Q: The starting design is an 83-residue minibinder against H/ACA ribonucleoprotein complex subunit 2 from Pancrustacea.

Target: MEEKTEKLTYKDKLKFANAISKPMASKSTTKRLMKLIRKASENQSLRIGLKDVQKQIRRGEKGLVIFGADVTPVDIICHMPAICEEKDLPYCYTPSREDIGHAAGLHRTAVMVLIKKHSEYAEFFDEITDEVKRLPIPS

Starting binder: DDDDDDDDDDYYRRRRRRRQLIKELLEIARDALIIIIGLKIHLYELLQSKNFSAKKFERAKRIHNSYRKVYIEVLAAIKKLLQ

Predicted structure:
């Protein structure tokens, strides 16, 4: 009985953790997002980190917002989906903040980035943004 | 006896795992609540908007209700573990 209860509750924990990290990019979308982040970083069109991204969003910056889903404690970014909905910004989670940091050219993790559109990758940006907008929302 | 040693380790391990699981569930509940509050504020602002968008409202409401369900279910799971 106790073993079944612990297994069910642990399985529920994973389900709950996944439910609050939505929408999540697929594996293939994640790879394309990392490439887009790299291109934005190379063109000085990437905002990195909680404080900078929040500041730019409040100032009216537009773009695509990407979160790491493996943030602990997760409370530092959990308010961001509501802000993105308020500001009509496309957003999604990717599994690894290490991958985001690496794509941005950092030697550290990045919990979130704001990708700005730039002429060097505008078509790629638009394609991925449309894909992110089509990700399933929680229901 | 091997059974006695296994029983003590199993008891301690289960108690420690239960405490850790409760802590993790409380963190999920807190995170869900933060999202819920932000979305309730957003829903209120949409209702007060001069340019009300039923599409944006229904989207935000669906997202809000999903997180509220998660919150309720997490609290129920915590309660079960405390029994």
């Amino acid at each position: 009985m106790e073993e079944k209860t612990e297994k069910l509750t642990y399985k529920d924990k994973l389900k709950f953790a996944n439910a609050i990290s939505k929408p999540m990019a697929s594996k293939s979308t994640t790879k394309r997002l990392m490439k887009l982040i790299r291109k934005a970083s190379e063109n000085q069109s990437l905002r990195i980190g909680l404080k900078d991204v929040q500041k730019q969003i409040r100032r009216g910056e537009k773009g695509l917002v990407i979160f790491g889903a493996d943030v602990t404690p997760v409370d530092i970014i959990c308010h961001m989906p509501a802000i993105c909905e308020e500001k009509d910004l496309p957003y999604c989670y990717t599994p690894s903040r290490e991958d985001i940091g690496h794509a941005a050219g950092l030697h550290r993790t990045a919990v979130m980035v704001l990708i700005k559109k730039h002429s060097e990758y505008a078509e790629f940006f638009d394609e991925i943004t449309d894909e992110v907008k089509r990700l399933p929302i929680p229901s | 006896d091997d059974d006695d040693d296994d029983d003590d380790d199993d008891y301690y391990r289960r108690r420690r795992r239960r405490r850790q699981l409760i802590k993790e569930l409380l963190e999920i509940a807190r995170d869900a609540l933060i999202i819920i509050i932000g979305l309730k504020i957003h829903l209120y602002e949409l209702l007060q908007s001069k340019n009300f968008s039923a599409k944006k409202f229904e989207r935000a409401k669906r997202i809000h209700n999903s997180y509220r369900k998660v919150y309720i279910e997490v609290l129920a799971a915590i309660k079960k573990l405390l029994q």

How does it sit on the target?

A: Two binder helices form the interface. Binder Leu25, Ile28, Val70, Glu73 and Val74 gather around target Phe16, and binder Tyr67 rests on target Ile20. The first helix continues past target Cys78 and Ala82 to the acidic Glu85 and Glu86, while the second meets the target's tail, Ile137 to Ser139. All structures and outcomes here are computed rather than measured.

Q: What does Glu24→Asp do?

A: Binder Glu24 lies against target Lys13 and forms a salt bridge with it. The predicted effect is neutral, so the starting design remains the current lead. Aspartate keeps both interactions, suggesting that the flexible lysine accommodates a shorter acid.

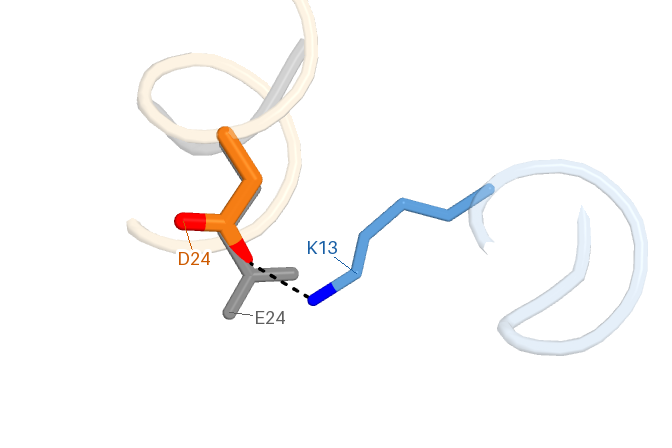
Glu24→Asp beside target Lys13, with the old side chain gray, the new one orange and target residues blue. Here and below, any dashes link polar atoms that lie close in one sampled model; the text follows the consensus of the predictions, so the two can differ.

Q: And Val74→Ala in the binder's second helix?

A: This valine touches target Phe16. The mutation is computed to be unfavorable, and the candidate has no reliable placement on the target. Alanine is probably too small to cover its share of the aromatic ring.

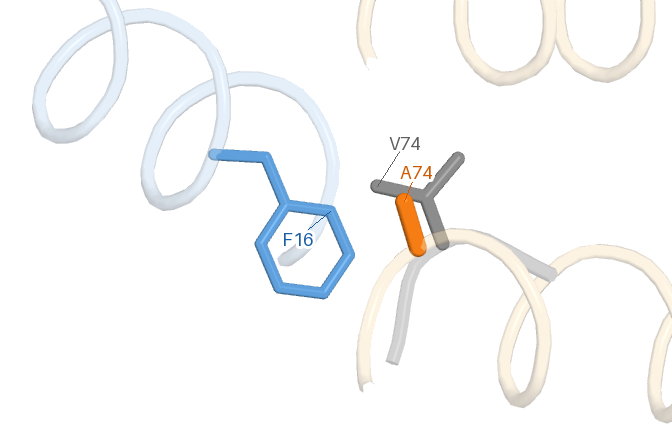
Binder Val74→Ala next to target Phe16.

Q: What happens with Tyr67→Asp?

A: Binder Tyr67 leans on target Ile20. The predicted effect is strongly negative, with no dependable bound arrangement. A likely cause is that a broad ring gives way to a small charged group, which is costly to bury against a hydrocarbon side chain.

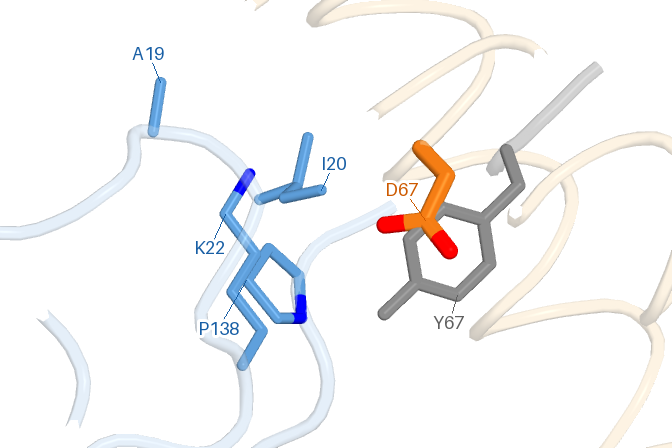
Tyr67→Asp with target Ala19, Ile20, Lys22 and Pro138.

Q: Ile35→Leu only moves a branch. Does that matter?

A: Binder Ile35, in the first helix, contacts target Cys78. The swap is computed to be favorable, and this candidate becomes the current lead. Leucine keeps that contact and also reaches target Pro81. Branching farther from the backbone seems to fit this nonpolar patch better.

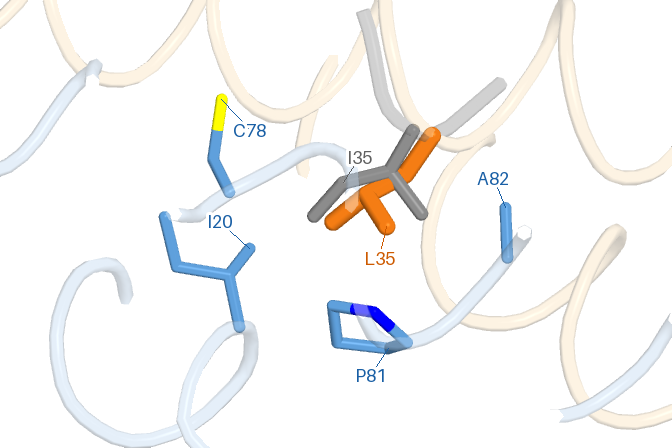
Ile35→Leu among target Ile20, Cys78, Pro81 and Ala82.

Q: How does Arg59→Glu fare?

A: Binder Arg59 lies along target Glu85 and Ile137, making a salt bridge to the glutamate. Reversing the charge is computed to be highly unfavorable, and the binder's position becomes uncertain. Attraction to target Glu85 presumably turns into repulsion.

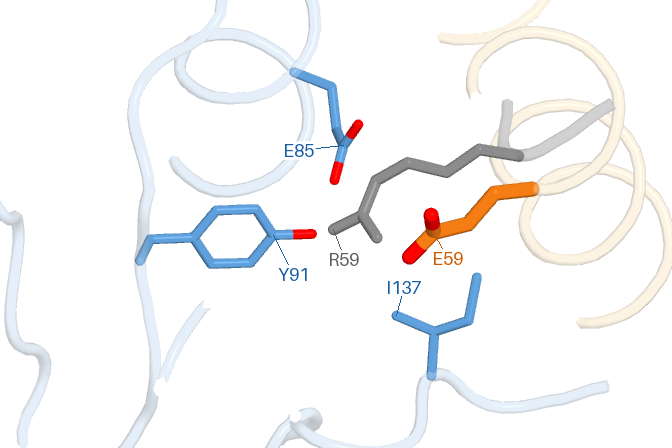
Arg59→Glu laid onto the earlier design's pose, with target Glu85, Tyr91 and Ile137.

Q: What about Glu73→Trp?

A: In the current lead, binder Glu73 touches target Phe16 and pairs with the charge of target Lys15. Tryptophan has a large negative predicted effect, and no convincing complex emerges. The lost salt bridge, the bulky ring or both could be responsible.

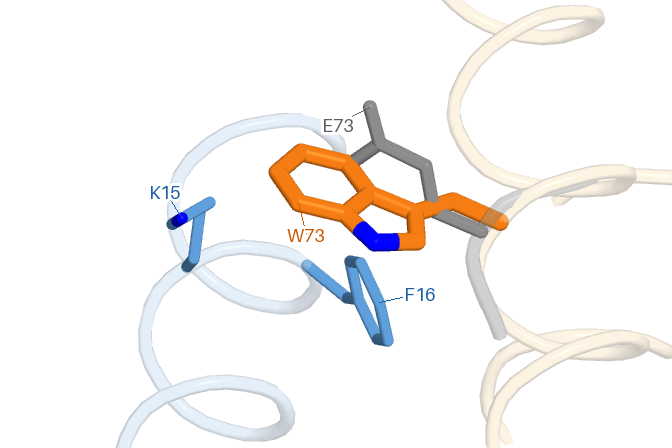
Glu73→Trp near target Lys15 and Phe16.

Q: What comes of Leu21→Ala?

A: Binder Leu21 sits against target Thr9 and Lys13, toward one end of the interface. Here the predicted effect is negative. Alanine only grazes target Thr9 and no longer reaches Lys13, so leucine's length probably serves to span the gap between the helices.

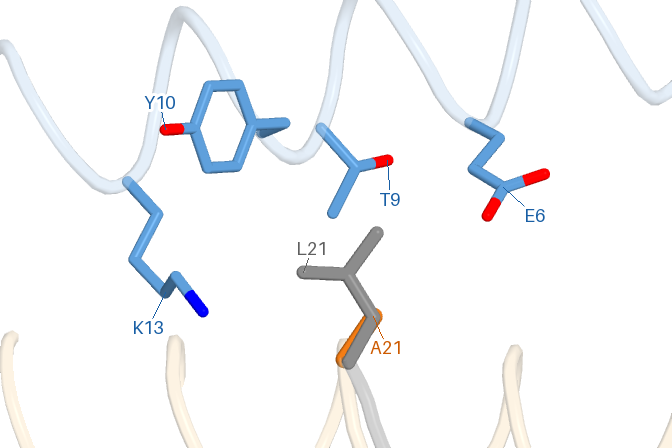
Leu21→Ala with target Glu6, Thr9, Tyr10 and Lys13.

Q: And Ser66→Leu?

A: Binder Ser66 meets Pro138 in the target's tail. This mutation is computed to be very unfavorable, leaving no trustworthy binding geometry. There may be too little room for leucine where the tail passes the second helix.

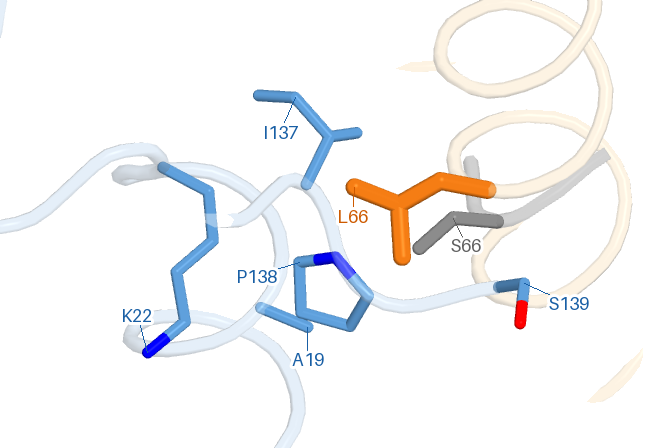
Ser66→Leu with target Ala19, Lys22, Ile137, Pro138 and Ser139.

Q: What does Glu45→Gln change?

A: Binder Glu45 sits near target Glu86, a like charge. The computed outcome is essentially unchanged, and the current lead keeps its glutamate. Glutamine removes the charge but only brushes target Glu86, suggesting that any repulsion at this edge costs little.

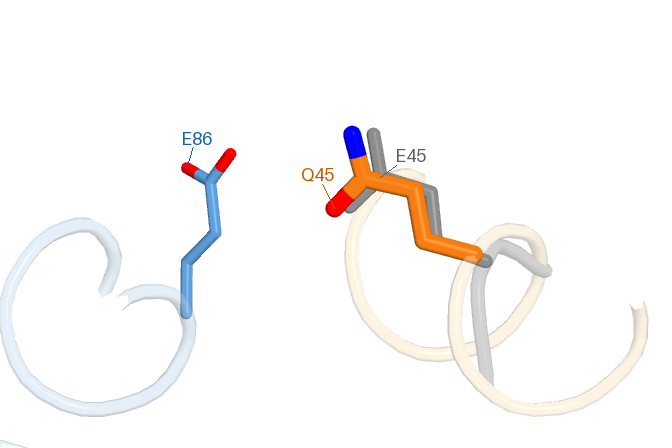
Glu45→Gln beside target Glu86.

Q: How about Lys56→His?

A: Binder Lys56, in the second helix, forms a salt bridge with target Asp88 in the current lead. The predicted effect is sharply negative, and the candidate cannot be placed with confidence. Histidine is shorter and mostly uncharged at neutral pH, so it probably cannot sustain that pairing.

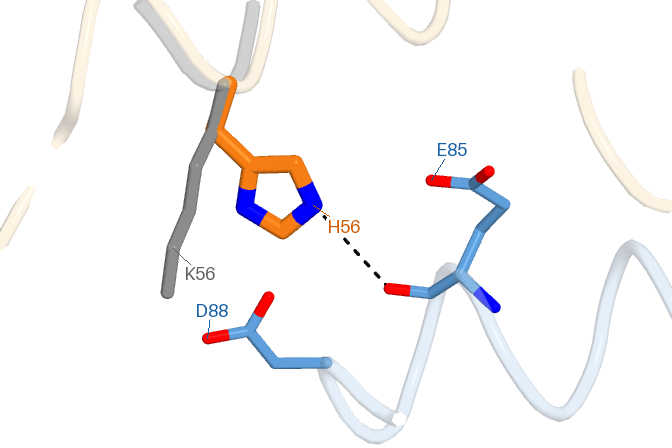
Lys56→His near target Glu85 and Asp88.

Q: What follows from Leu81→Asn?

A: Near the binder's C-terminus, Leu81 contacts target Thr9. Asparagine is computed to be unfavorable. It lies against target Leu8 and hydrogen-bonds to its backbone. Binder Leu21 and Leu25 also pick up that leucine, while binder Val70 loses target Phe16. The new bond apparently does not repay this rearrangement.

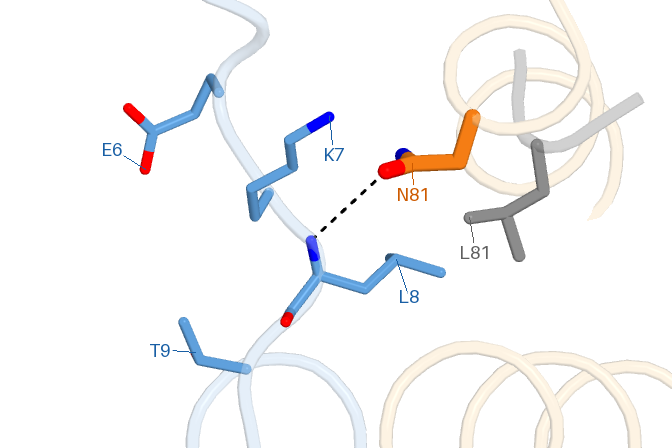
Leu81→Asn with target Glu6, Lys7, Leu8 and Thr9.

Q: How does Asp31→Leu turn out?

A: Binder Asp31 touches target Ile20 and Cys78 in the current lead. The mutation's predicted effect is negative. Leucine retains target Cys78 but trades Ile20 for the target's Val74. Losing Ile20 may matter, though these contacts do not clearly explain why an acid does better among nonpolar neighbors.

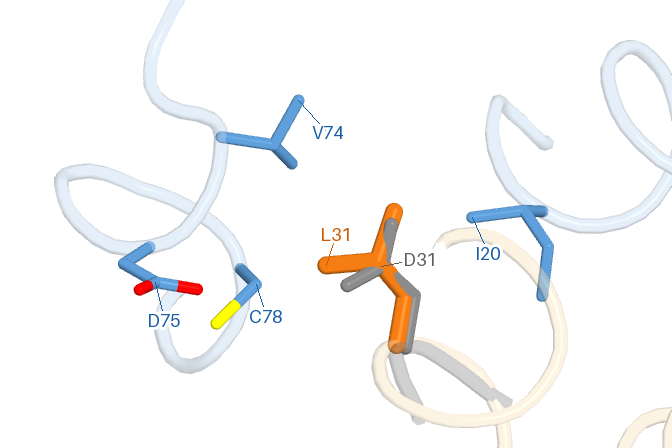
Asp31→Leu with the target's Ile20, Val74, Asp75 and Cys78.

Q: And Val70→Met?

A: Binder Val70 belongs to the group around target Phe16. Methionine there is computed to be unfavorable. It keeps target Phe16 and adds Ile20, while binder Leu39 gains target Glu85. Those gains do not account for the result; crowding or the cost of ordering a flexible side chain might.

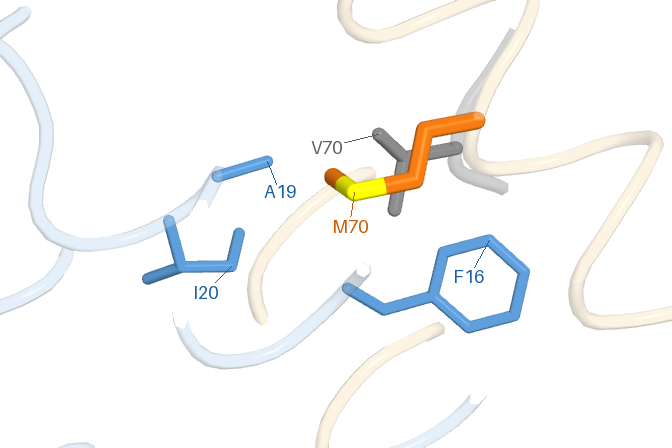
Val70→Met beside target Phe16, Ala19 and Ile20.

Q: What is the outcome for Leu25→Arg?

A: Binder Leu25 nestles against target Lys13 and Phe16. A negative effect is predicted. Arginine instead contacts target Thr9 and hydrogen-bonds to its backbone. Binder Leu39 gains target Glu85, but binder Leu21, Ile28 and Arg62 lose target Lys13, Ala17 and Ile137, respectively. A positive charge likely fits poorly between a lysine and a nonpolar ring.

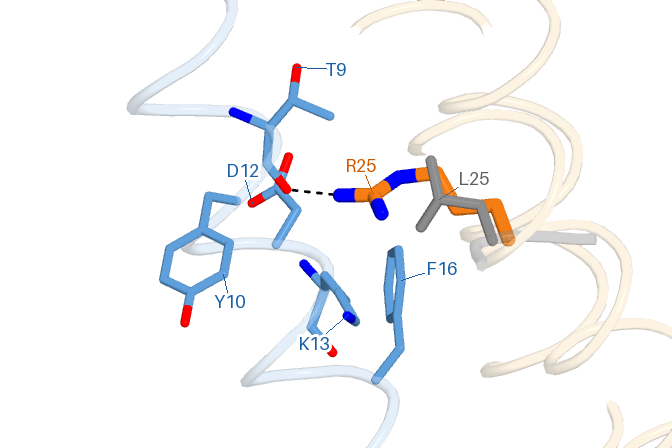
Leu25→Arg with target Thr9, Tyr10, Asp12, Lys13 and Phe16.

Q: What about Ile28→Val?

A: Binder Ile28 covers target Phe16 and Ala17. Shortening it is computed to be unfavorable. Valine holds on to Phe16 alone, and binder Leu81 loses target Thr9. Isoleucine's extra carbon appears to help seat the binder along this target helix.

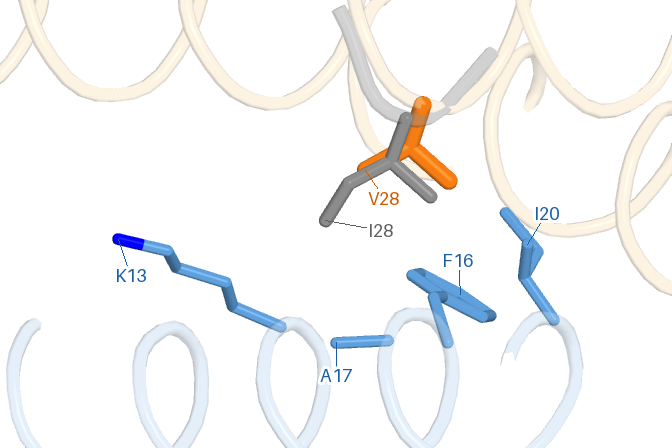
Ile28→Val among target Lys13, Phe16, Ala17 and Ile20.

Q: Does His64→Ala make a difference?

A: Binder His64, in the second helix, has no consistent contact with the target. The predicted effect is about neutral, and the mutation is not kept. Alanine finds no steady partner either, although binder Leu39 gains target Glu85. This position probably contributes little to the interface.

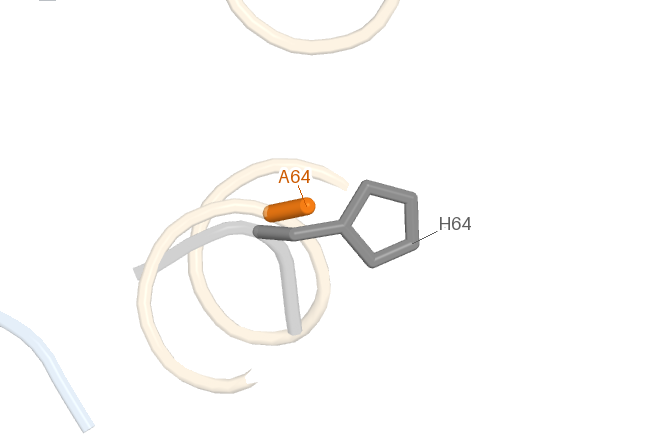
His64→Ala, with no target residue close enough to be drawn.

Q: How does Ile63→Met fare?

A: Binder Ile63 rests against target Glu85 and Ile137. The predicted effect is positive, so Met63 joins Leu35 in the current lead. Methionine keeps those neighbors and extends to target Pro138, which binder Tyr67 now touches too. A longer, unbranched side chain may follow the target's tail more closely.

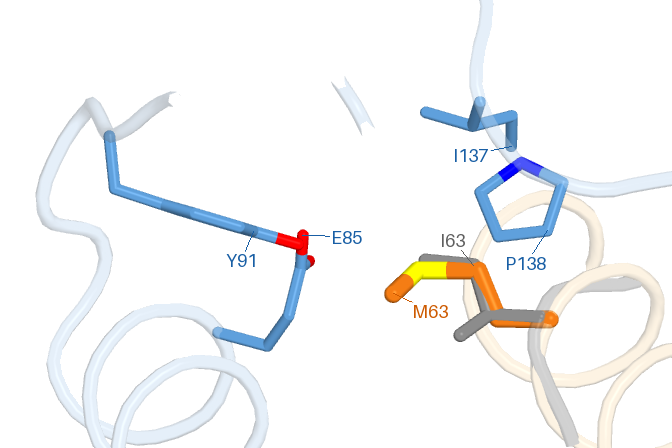
Ile63→Met with target Glu85, Tyr91, Ile137 and Pro138.

Q: And His42→Leu?

A: Binder His42, in the first helix, lies against target Glu85 and Glu86. Leucine is computed to be favorable and is carried into the current lead. It touches the same glutamates, while binder Lys56 now hydrogen-bonds to both their backbones and rests on target Glu86. Leucine may suit the glutamates' hydrocarbon stems and let the lysine settle closer.

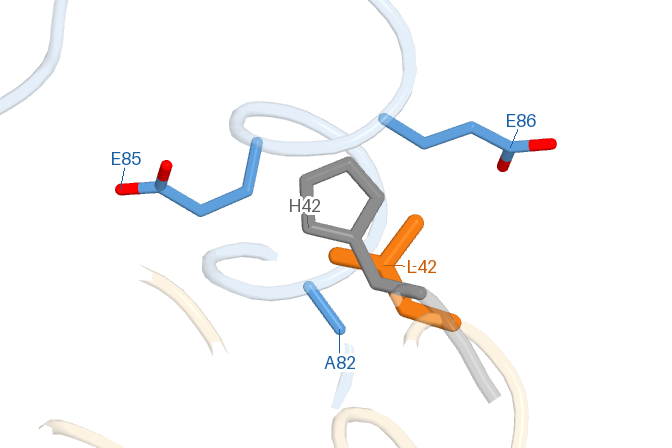
His42→Leu beside target Ala82, Glu85 and Glu86.

Q: What does Val74→Ile do?

A: Binder Val74 still contacts target Phe16. This candidate is computed to be roughly level with the current lead, so valine stays. Isoleucine keeps the contact, while binder Val70 gains target Ala19 and binder Ala77 gains target Phe16. Taken with the alanine result, this suggests that valine already supplies enough bulk.

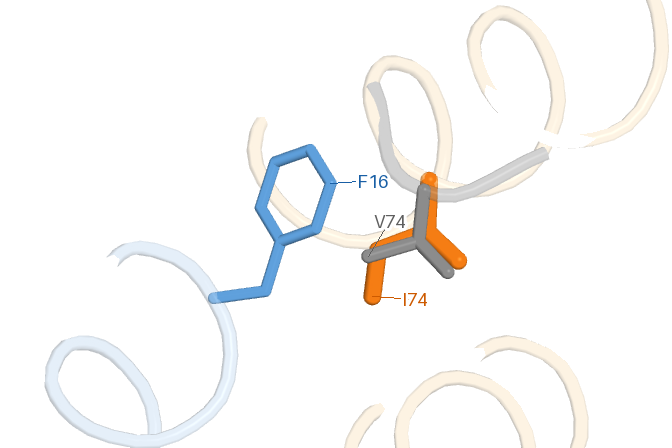
Binder Val74→Ile next to target Phe16.

Q: Which design is best overall?

A: The one carrying Ile35→Leu + His42→Leu + Ile63→Met. It is computed to be far more favorable than the start, and its interface is predicted with confidence.

Final binder: DDDDDDDDDDYYRRRRRRRQLIKELLEIARDALILIIGLKILLYELLQSKNFSAKKFERAKRMHNSYRKVYIEVLAAIKKLLQ

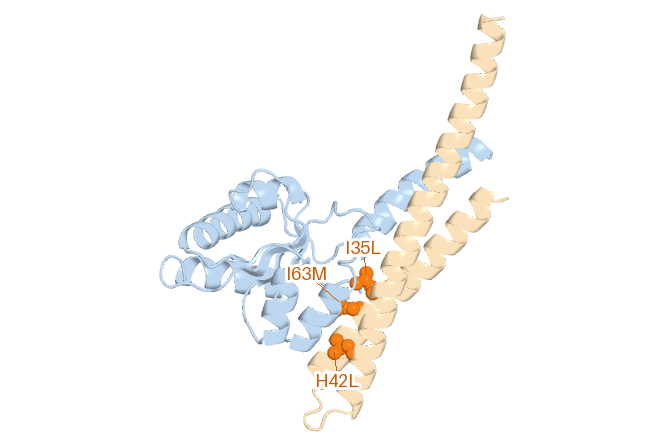
The whole final complex, with the target pale blue, the binder pale orange and side chains that differ from the start as orange spheres.

Q: What does this target want from a binder?

A: The predictions favor closely fitted nonpolar side chains along the target stretch from Thr9 to Ile20, especially around Phe16. On the binder, that means leucines at 21, 25 and 81, isoleucine at 28, tyrosine at 67, valine at 70, and valine or isoleucine at 74. Farther along, they favor binder Leu35 against target Cys78 and Pro81, binder Leu42 against target Glu85 and Glu86, and binder Met63 beside target Ile137.

They also favor complementary charges: binder Arg59 for target Glu85, binder Lys56 for target Asp88, and binder Glu73 near target Lys15. Either acid serves at binder position 24, and the mutations at 45 and 64 make little difference.

The predictions argue against shrinking the nonpolar side chains at binder positions 21, 28 and 74, putting charged or polar ones at 25, 67 and 81, or giving up the positive charges at 56 and 59. Nor do they reward hydrophobic bulk everywhere: binder Asp31, Ser66, Val70 and Glu73 are each preferred to the larger replacement tried.